# Substitutions in a minibinder against SdhE

The target is the FAD assembly factor SdhE from Gammaproteobacteria.

Target sequence: MDVTEPLSADADLRRLRWQCRRGMLELDLLLSGFVDQCYAQLSSAEQADFVRLLQCQDQRLHDWLIGHTEPEDSALRALIERIRNLQQESGRPSA

Starting minibinder sequence: SNLRRKYIKRKYKRKLEDFKEYIKDVLKEFGKKLKSKKIRKEVKKFLKNEFKNQMGDKWDQIKDIIDELIDKQIKEALKQ

The predicted pose of the binder on its target:
């Protein structure tokens, strides 16, 4: 196996979890929670979009997930909304 | 310095723990090929570049910690 070849699905998931750790508790919880609960059910295109999202700088992720701004990219915006909604729904009973 | 090193390890504790697990999975993919010094060098370069690319400007403050972590995991994998 060449070091430049694609890794197995298990190794890819480990890489993803490592990439979710930004050194900021709020971001770590939101991103890791999304990976644990939702990532496997995403389409391949959505998974690629999530990988793109994780390549953004911490300040942008903070502004989008915790702050009050939205990304211009519609695919990233959809993911940001879904990540935010997952956090809110998991902490709230149905009214 | 030792104080800066302690701060970085504490700040990135969970990230370093998750990277360690990622390293273990990467090394499993190579198996017995890790007995090749050329392969170990290339795997280490790959893993360092992975971390460097995510850290950007923050890489210099953590690079020695990452270097040591990868070396330790390769050594552990070779004991198998």
């Amino acid at each position: 196996m060449d070091v430049t070849e694609p890794l197995s699905a298990d190794a890819d998931l480990r890489r993803l979890r490592w990439q979710c750790r930004r050194g900021m508790l709020e971001l770590d919880l939101l991103l890791s929670g999304f990976v644990d609960q939702c990532y496997a059910q995403l389409s391949s295109a959505e998974q690629a979009d999530f990988v793109r999202l994780l390549q953004c700088q911490d300040q942008r992720l903070h502004d989008w997930l915790i702050g009050h701004t939205e990304p211009e990219d519609s695919a990233l915006r959809a993911l940001i909304e879904r990540i935010r909604n997952l956090q809110q729904e998991s902490g709230r009973p149905s009214a | 310095s030792n104080l800066r090193r302690k701060y970085i390890k504490r700040k990135y504790k969970r990230k370093l723990e998750d990277f360690k697990e990622y390293i273990k999975d990467v090394l499993k993919e190579f198996g017995k090929k890790l007995k090749s010094k050329k392969i170990r060098k290339e795997v280490k370069k790959f893993l360092k570049n992975e971390f460097k690319n995510q850290m950007g400007d923050k890489w210099d403050q953590i690079k020695d910690i990452i270097d040591e972590l990868i070396d330790k995991q390769i050594k552990e994998a070779l004991k198998q």

All structures and binding effects described here are model predictions, and experiments might show something different.

## Round 1: p.Glu29Gln and p.Gln54Asn

Binder Glu29 touches target Met1, Leu7 and Ser8 and hydrogen-bonds to Ser8, while binder Gln54 bonds to the backbone of target Gln19. With both substitutions, predicted affinity rises, and this variant becomes the incumbent.

Gln29 retains only the Leu7 contact. Asn54 keeps the backbone bond and also meets target Trp18. The shorter amide may fit better there, although either substitution could be responsible.

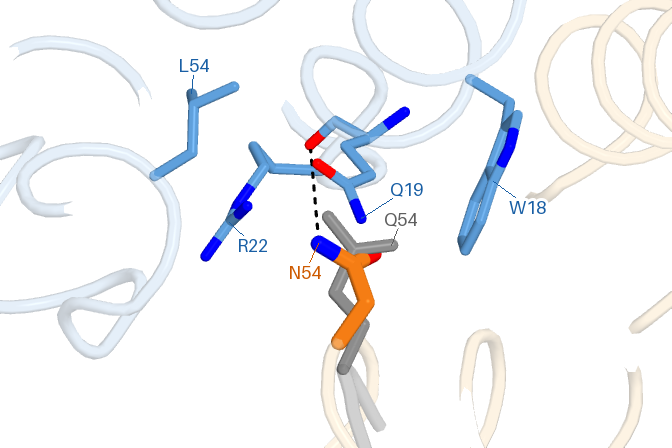
Substitution p.Gln54Asn near target Trp18 and Gln19, with the old side chain gray, the new one orange and target residues blue. Throughout, dashed lines are the polar contacts of just the one model drawn; the discussion ignores those that don't recur across predictions.

## Round 2: p.Arg14Pro and p.Lys15Tyr

In binder helix 1, Arg14 lies against the like-charged target Arg21, and Lys15 hydrogen-bonds to the backbone of target Trp18 and Arg21. The calculation strongly disfavors the pair, and the incumbent stands.

No reliable binding geometry emerges. Proline may disrupt the helix, and tyrosine probably cannot reproduce lysine's bonds to the target backbone.

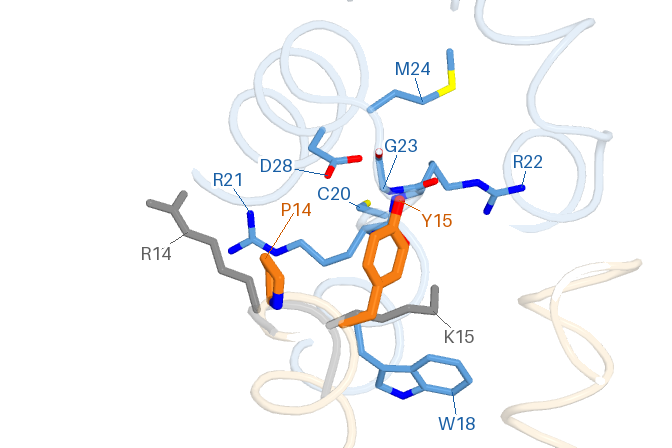
Substitutions p.Arg14Pro and p.Lys15Tyr, overlaid on the earlier pose, near target Trp18 and Arg21.

## Round 3: p.Lys15Arg, p.Glu21Arg and p.Asn54Ser

Binder Lys15 engages target Trp18 and Arg21, binder Glu21 touches target Arg14, and binder Asn54 meets target Trp18 and Gln19. Predicted binding is much weaker, so none of the substitutions is kept.

The variant cannot be placed with confidence. Arginine at binder position 21 might repel target Arg14, and serine might fall short of asparagine's partners, but the causes cannot be separated.

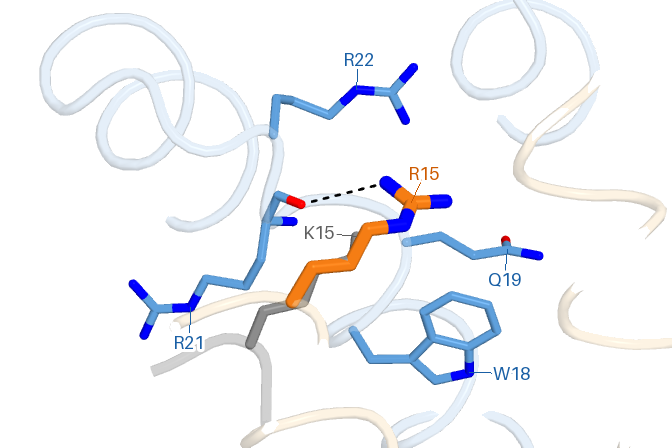
Substitution p.Lys15Arg beside target Trp18 and Arg21.

## Round 4: p.Glu42Gln

Glu42, in binder helix 2, only grazes target Met1 and Val3. When its acid becomes an amide, predicted affinity falls sharply, and the incumbent remains.

Gln42 brushes the same residues just as lightly, so the contacts do not explain the loss.

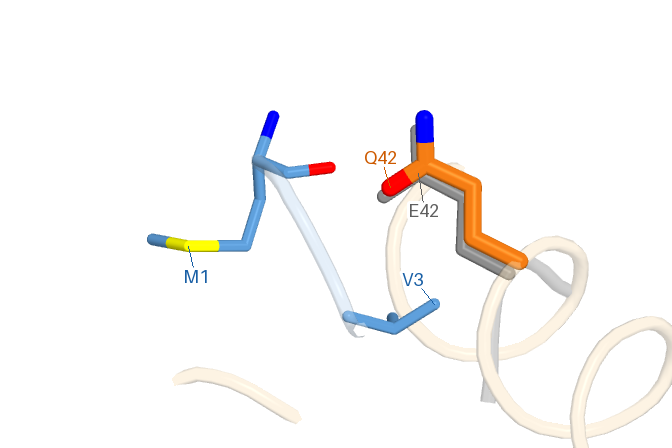
Substitution p.Glu42Gln near target Met1 and Val3.

## Round 5: p.Phe19Tyr, p.Glu42Val and p.Lys58Asn

Binder Phe19 rests on target Trp18, binder Glu42 skims target Met1 and Val3, and Lys58 in binder helix 3 forms a salt bridge with target Asp58. Predicted binding is essentially unchanged, and the variant is not adopted.

Tyr19 preserves the aromatic contact, Val42 sits more firmly against Met1 and Val3, and Asn58 gives up the salt bridge. These effects may be small individually, or they may cancel.

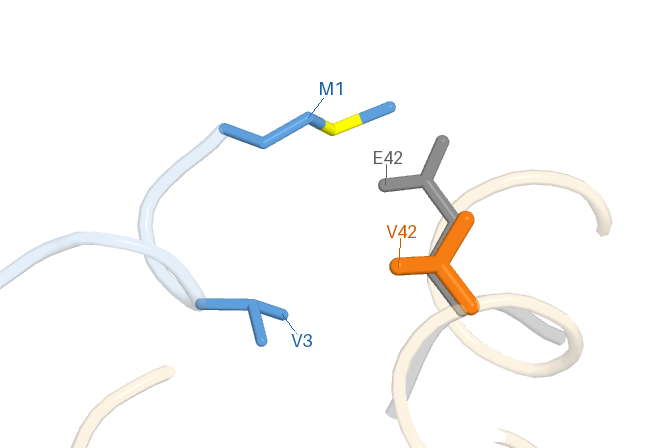
Substitution p.Glu42Val near target Met1 and Val3.

## Round 6: p.Asp25Arg and p.Glu50Leu

Binder Asp25 touches target Ala11 and forms a salt bridge with target Arg14. Binder Glu50 pairs similarly with target Arg15 and touches Trp18. The modelled interface deteriorates severely, and both substitutions are dropped.

The new pose is uncertain. Placing a positive charge beside one target arginine while removing the acidic partner of the next plausibly spoils the electrostatic match.

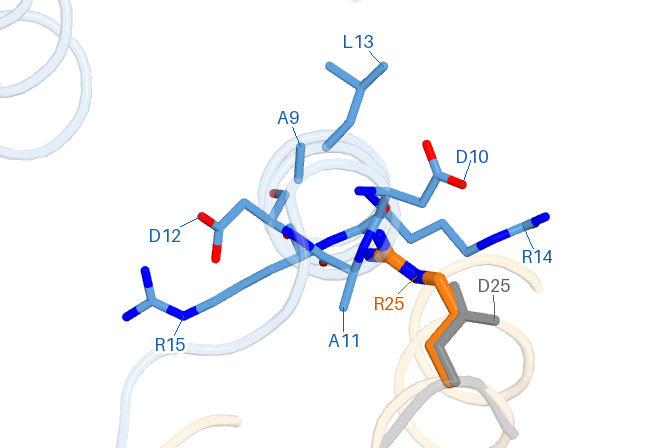
Substitution p.Asp25Arg, overlaid on the earlier pose, near target Ala11 and Arg14.

## Round 7: p.Tyr12Asn, p.Arg14His and p.Phe19Ile

Binder Tyr12, Arg14 and Phe19 touch target Gly23, Arg21 and Trp18, respectively. This combination is heavily disfavored by the calculation and is set aside.

Without a dependable pose, the cause is open. One possibility is that β-branched isoleucine covers the target's indole ring less well than a flat phenyl ring does.

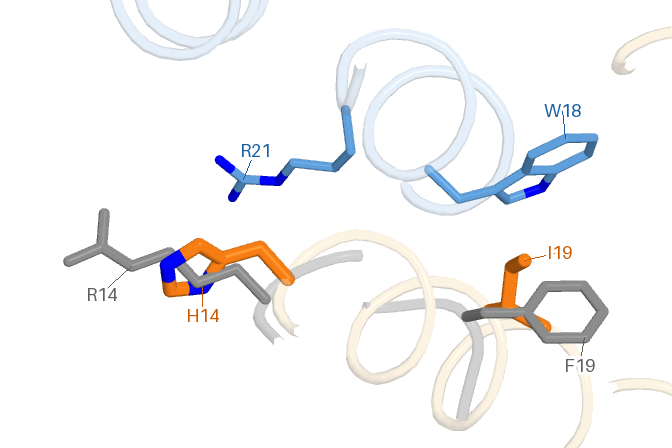
Substitutions p.Arg14His and p.Phe19Ile beside target Trp18 and Arg21.

## Round 8: p.Glu50Asp

Glu50, in binder helix 2, lies against target Trp18 and forms a salt bridge with target Arg15. Shortening it leaves predicted affinity about level, and the incumbent is retained.

Asp50 keeps both interactions, although binder Tyr22 loses contact with target Arg14. Either acid apparently reaches Arg15 adequately.

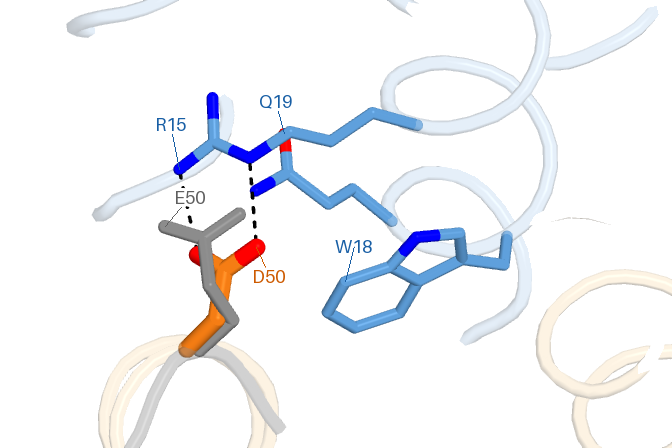
Substitution p.Glu50Asp beside target Arg15, Trp18 and Gln19.

## Round 9: p.Asn54Gln and p.Lys75Glu

Binder Asn54 contacts target Trp18 and Gln19, whereas Lys75 in binder helix 3 has no persistent target partner. Predicted binding is weaker, and the incumbent holds.

Gln54 keeps the bond to the Gln19 backbone but loses Trp18, while binder Gln29 gains a bond to the backbone of target Ser8. Together with round 1, this suggests that asparagine's contact with Trp18 is useful, though the charge reversal at position 75 could also contribute.

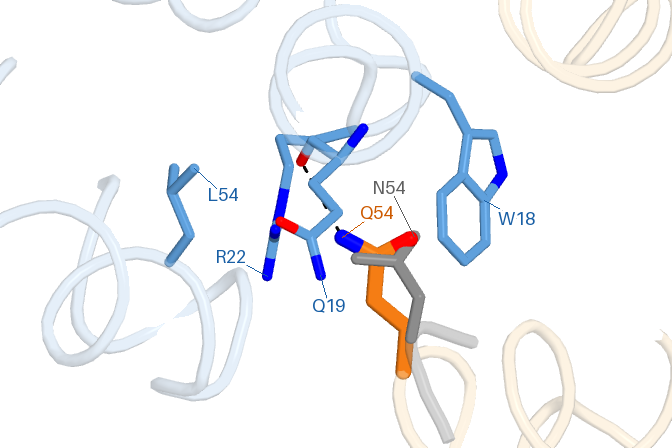
Substitution p.Asn54Gln near target Trp18 and Gln19.

## Round 10: p.Lys15Ile, p.Gln29Lys and p.Val43Ala

Binder Lys15 bonds to the target backbone at Trp18 and Arg21, binder Gln29 touches target Leu7, and binder Val43 just reaches target Val3. Predicted affinity falls steeply, and nothing is carried forward.

The model finds no convincing pose. Isoleucine's side chain cannot donate hydrogen bonds, which makes the loss of Lys15 a plausible but unisolated cause.

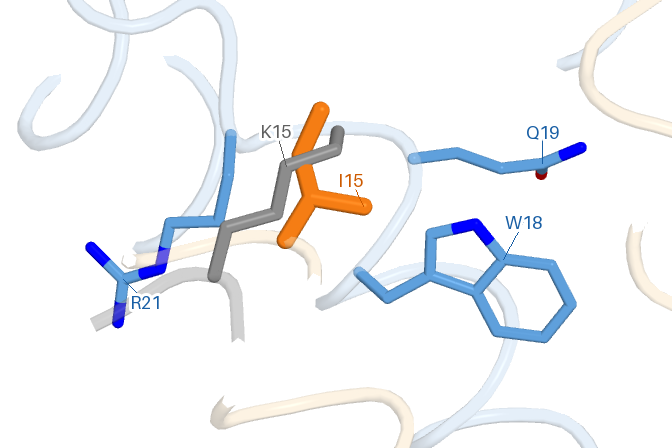
Substitution p.Lys15Ile beside target Trp18, Gln19 and Arg21.

## Round 11: p.Asp18Glu and p.Val43Met

Binder Asp18 touches target Arg17 and Trp18 and forms a salt bridge with target Arg21. Binder Val43 makes marginal contact with target Val3. The calculation shows no clear preference, so the incumbent stays.

Glu18 preserves the aspartate's interactions, and Met43 settles against Val3. Position 18 seems to tolerate extra length when its charge is kept.

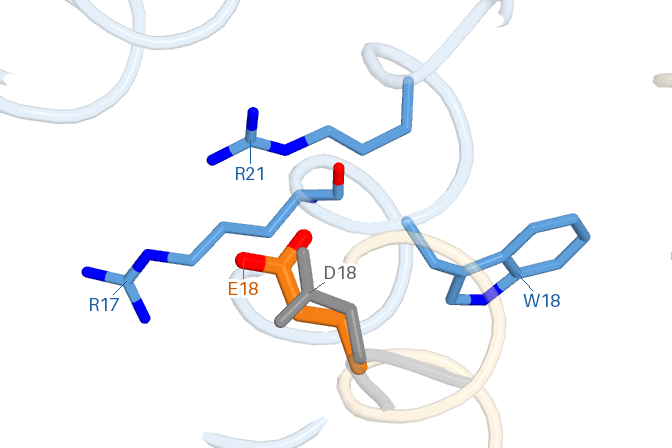
Substitution p.Asp18Glu beside target Arg17, Trp18 and Arg21.

## Round 12: p.Asn54Asp

Binder Asn54 touches target Trp18 and hydrogen-bonds to the backbone of target Gln19. With aspartate there, the modelled interface deteriorates, and asparagine is kept.

Asp54 touches only Trp18, and binder Glu50 loses its own contact with that ring. Aspartate has nearly the same shape but lacks the amide donor, and its charge probably sits poorly near backbone carbonyls.

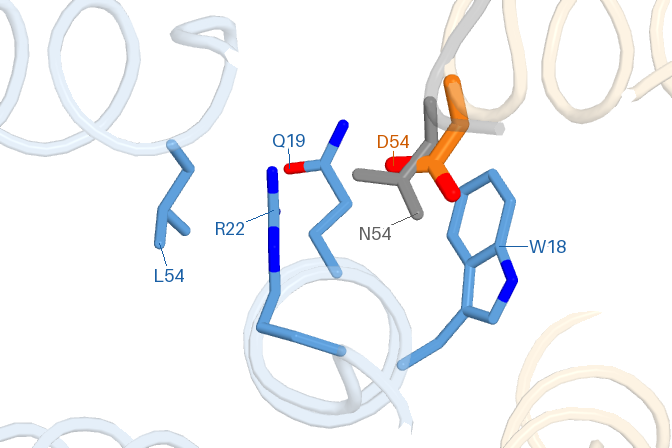
Substitution p.Asn54Asp near target Trp18 and Gln19.

## Round 13: p.Val26Met

Val26, in binder helix 1, lightly touches target Leu7. Methionine is disfavored by the calculation and is not retained.

Met26 reaches target Val3 as well as Leu7, but both contacts are tenuous. The longer, more flexible chain may bury too little surface to repay the cost of ordering it.

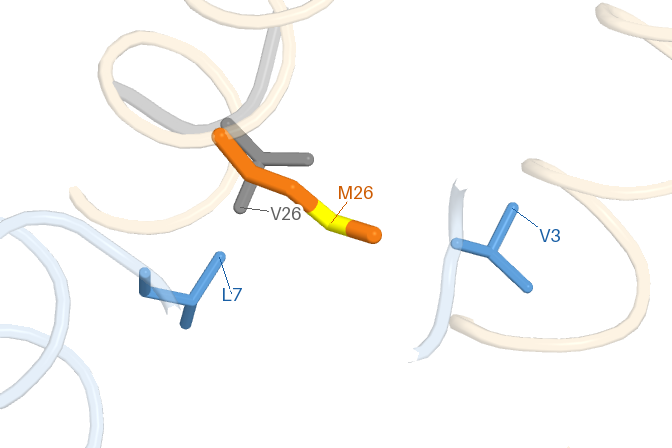
Substitution p.Val26Met near target Val3 and Leu7.

## Round 14: p.Asp25Ala, p.Glu42Gln and p.Glu50Asp

Binder Asp25 touches target Ala11 and pairs with target Arg14, binder Glu42 grazes target Met1 and Val3, and binder Glu50 engages target Arg15 and Trp18. Predicted binding is stronger, and all three substitutions enter the incumbent.

Ala25 gives up the salt bridge and nestles against target Asp10 and Ala11. Gln42 rests on Val3, and Asp50 keeps the Arg15 bridge and the Trp18 contact. New hydrogen bonds join binder Tyr22 to target Arg15 and binder Gln29 to the target backbone at Pro6 and Ser8. In exchange, binder Tyr12 leaves target Gly23, Tyr22 leaves target Leu7, and binder Lys15 loses its bond to the Trp18 backbone.

Alone, p.Glu42Gln is strongly disfavored and p.Glu50Asp is neutral, so the gain presumably comes from alanine or from the combination. A small, helix-favoring residue may let helix 1 seat differently.

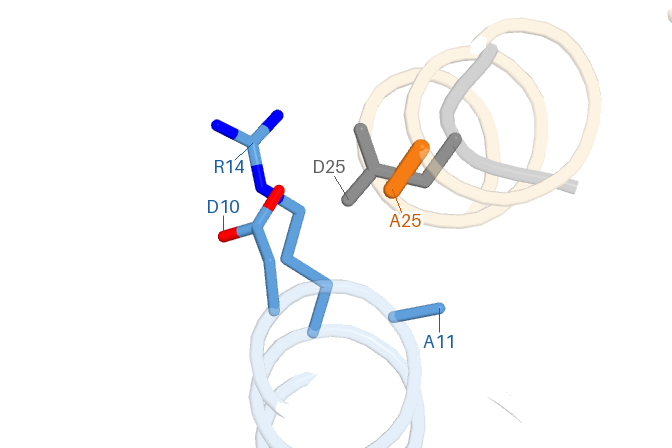
Substitution p.Asp25Ala beside target Asp10, Ala11 and Arg14.

## Round 15: p.Tyr22Asp and p.Gln29Tyr

Binder Tyr22 lies across target Arg14, Arg15 and Trp18, while binder Gln29 touches target Leu7 and bonds to the backbone on either side of it. Predicted affinity falls far below that of the incumbent, which stays.

No trustworthy pose is obtained. Aspartate lacks the broad ring surface of Tyr22, and tyrosine is unlikely to mimic the amide of Gln29, so either could account for the loss.

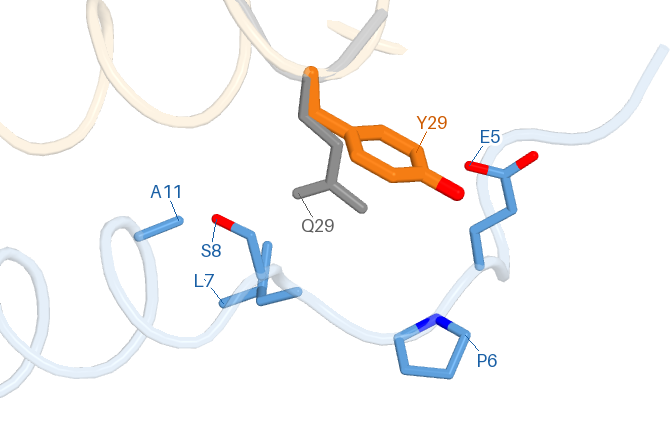
Substitution p.Gln29Tyr, overlaid on the earlier pose, near target Pro6, Leu7 and Ser8.

## Round 16: p.Phe19Met and p.Phe46Ile

Binder Phe19 contacts target Trp18, and Phe46 in binder helix 2 contacts target Leu7. Replacing both rings gives weaker predicted binding, so the phenylalanines remain.

Met19 still meets Trp18, but Ile46 touches target Val3 instead of Leu7. Binder Lys15 regains its bond to the Trp18 backbone, while binder Tyr22 loses its bond to target Arg15 and binder Ala25 leaves target Asp10. The rings may help hold the helices in register.

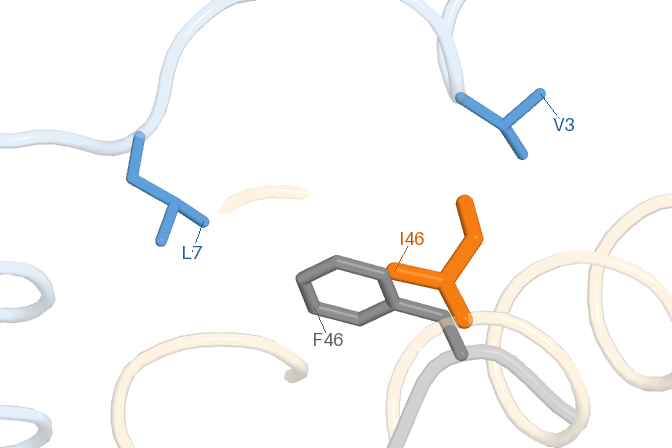
Substitution p.Phe46Ile near target Val3 and Leu7.

## Round 17: p.Asp18Gln

Binder Asp18 lies against target Trp18 and forms a salt bridge with target Arg21. The calculation disfavors the neutral amide, and the incumbent is unchanged.

Gln18 touches target Arg17 and Trp18 but loses Arg21. Since the similarly sized glutamate is tolerated in round 11, the missing charge is the likely cause.

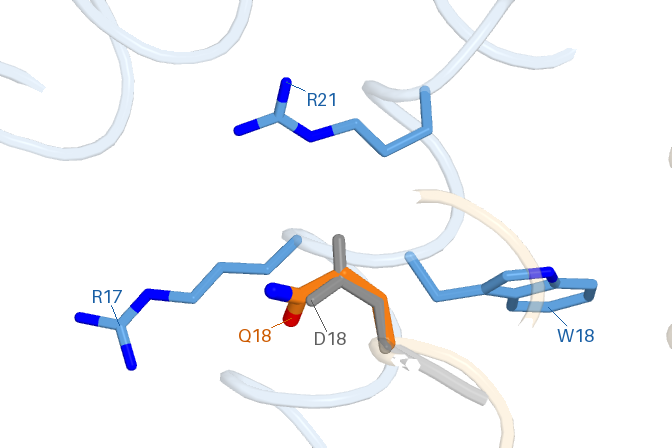
Substitution p.Asp18Gln beside target Arg17, Trp18 and Arg21.

## Round 18: p.Phe30Tyr

Phe30, late in binder helix 1, rests against target Val3. With a hydroxyl added, the modelled interface improves, and the variant becomes the incumbent.

Tyr30 keeps the same contact and shows no new hydrogen bond to the target, so the contacts leave the gain unexplained. A more polar ring tip may suit the surroundings of the target's N terminus.

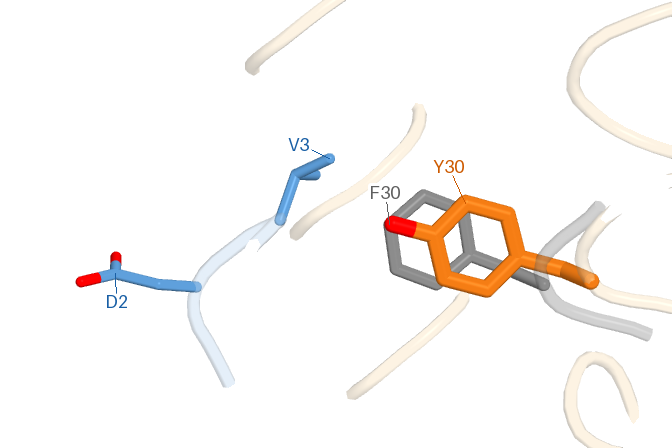
Substitution p.Phe30Tyr near target Asp2 and Val3.

## Round 19: p.Tyr22Ile

Binder Tyr22 spans target Arg14, Arg15 and Trp18 and hydrogen-bonds to Arg15. Predicted binding is far weaker with isoleucine, and tyrosine is retained.

The variant has no well-defined pose. This lone substitution shows the weight of position 22, where isoleucine probably fails to replace the ring's reach, flat face and hydroxyl.

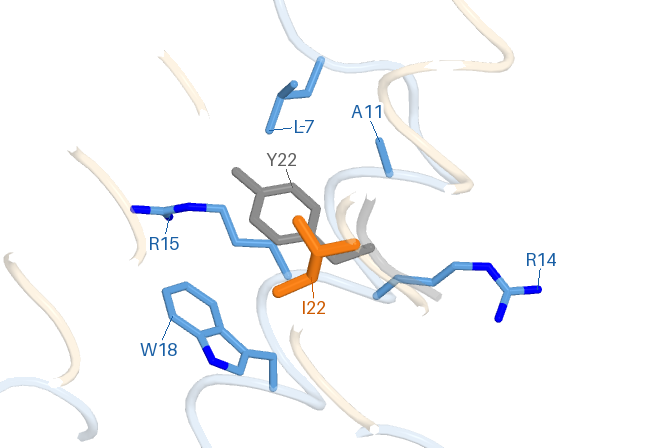
Substitution p.Tyr22Ile, overlaid on the earlier pose, near target Arg14, Arg15 and Trp18.

## The final design and what the predictions favor

The best design overall is the incumbent from round 18, with much stronger predicted binding than the starting design and a confidently modelled interface. It carries p.Asp25Ala, p.Glu29Gln, p.Phe30Tyr, p.Glu42Gln, p.Glu50Asp and p.Gln54Asn.

Final sequence: SNLRRKYIKRKYKRKLEDFKEYIKAVLKQYGKKLKSKKIRKQVKKFLKNDFKNNMGDKWDQIKDIIDELIDKQIKEALKQ

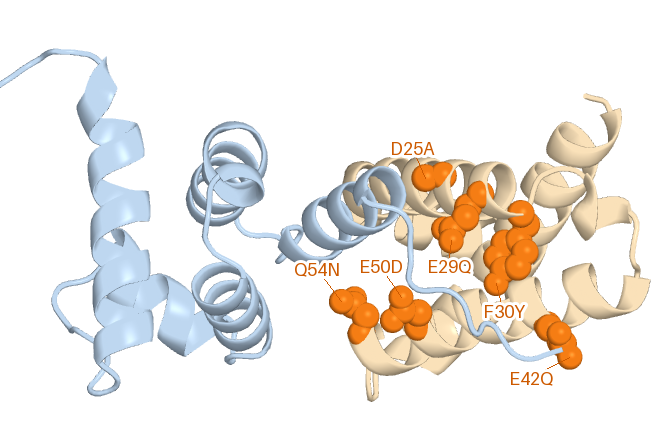
The final complex, with the target pale blue, the binder pale orange and side chains that differ from the start as orange spheres.

The predictions favor a binder that surrounds target Trp18 with aromatic rings, here Phe19, Tyr22 and Phe51, of which Tyr22 has the most direct support. They also favor acids at binder positions 18 and 50, facing target Arg21 and Arg15, and appear to accept either aspartate or glutamate. Binder Lys15 bonds to the target backbone and seems worth keeping, though it is never changed alone. Asparagine is preferred at binder position 54, where the final model retains its Trp18 contact but not its bond to target Gln19.

Toward the target's N terminus, the favored binder has a small alanine at 25, a backbone-bonding glutamine at 29, tyrosine at 30 and phenylalanine at 46. The last two supply rings against target Val3, and Phe46 also covers target Leu7.

The predictions argue against removing these aromatic rings, neutralizing binder position 18, placing an acid at 54 or putting methionine at 26. Less directly, they discourage proline within helix 1 and added positive charge facing target Arg14. The salt bridge to that arginine appears dispensable, however, and the contrasting outcomes with binder Gln42 suggest that a substitution's predicted value depends on the others around it.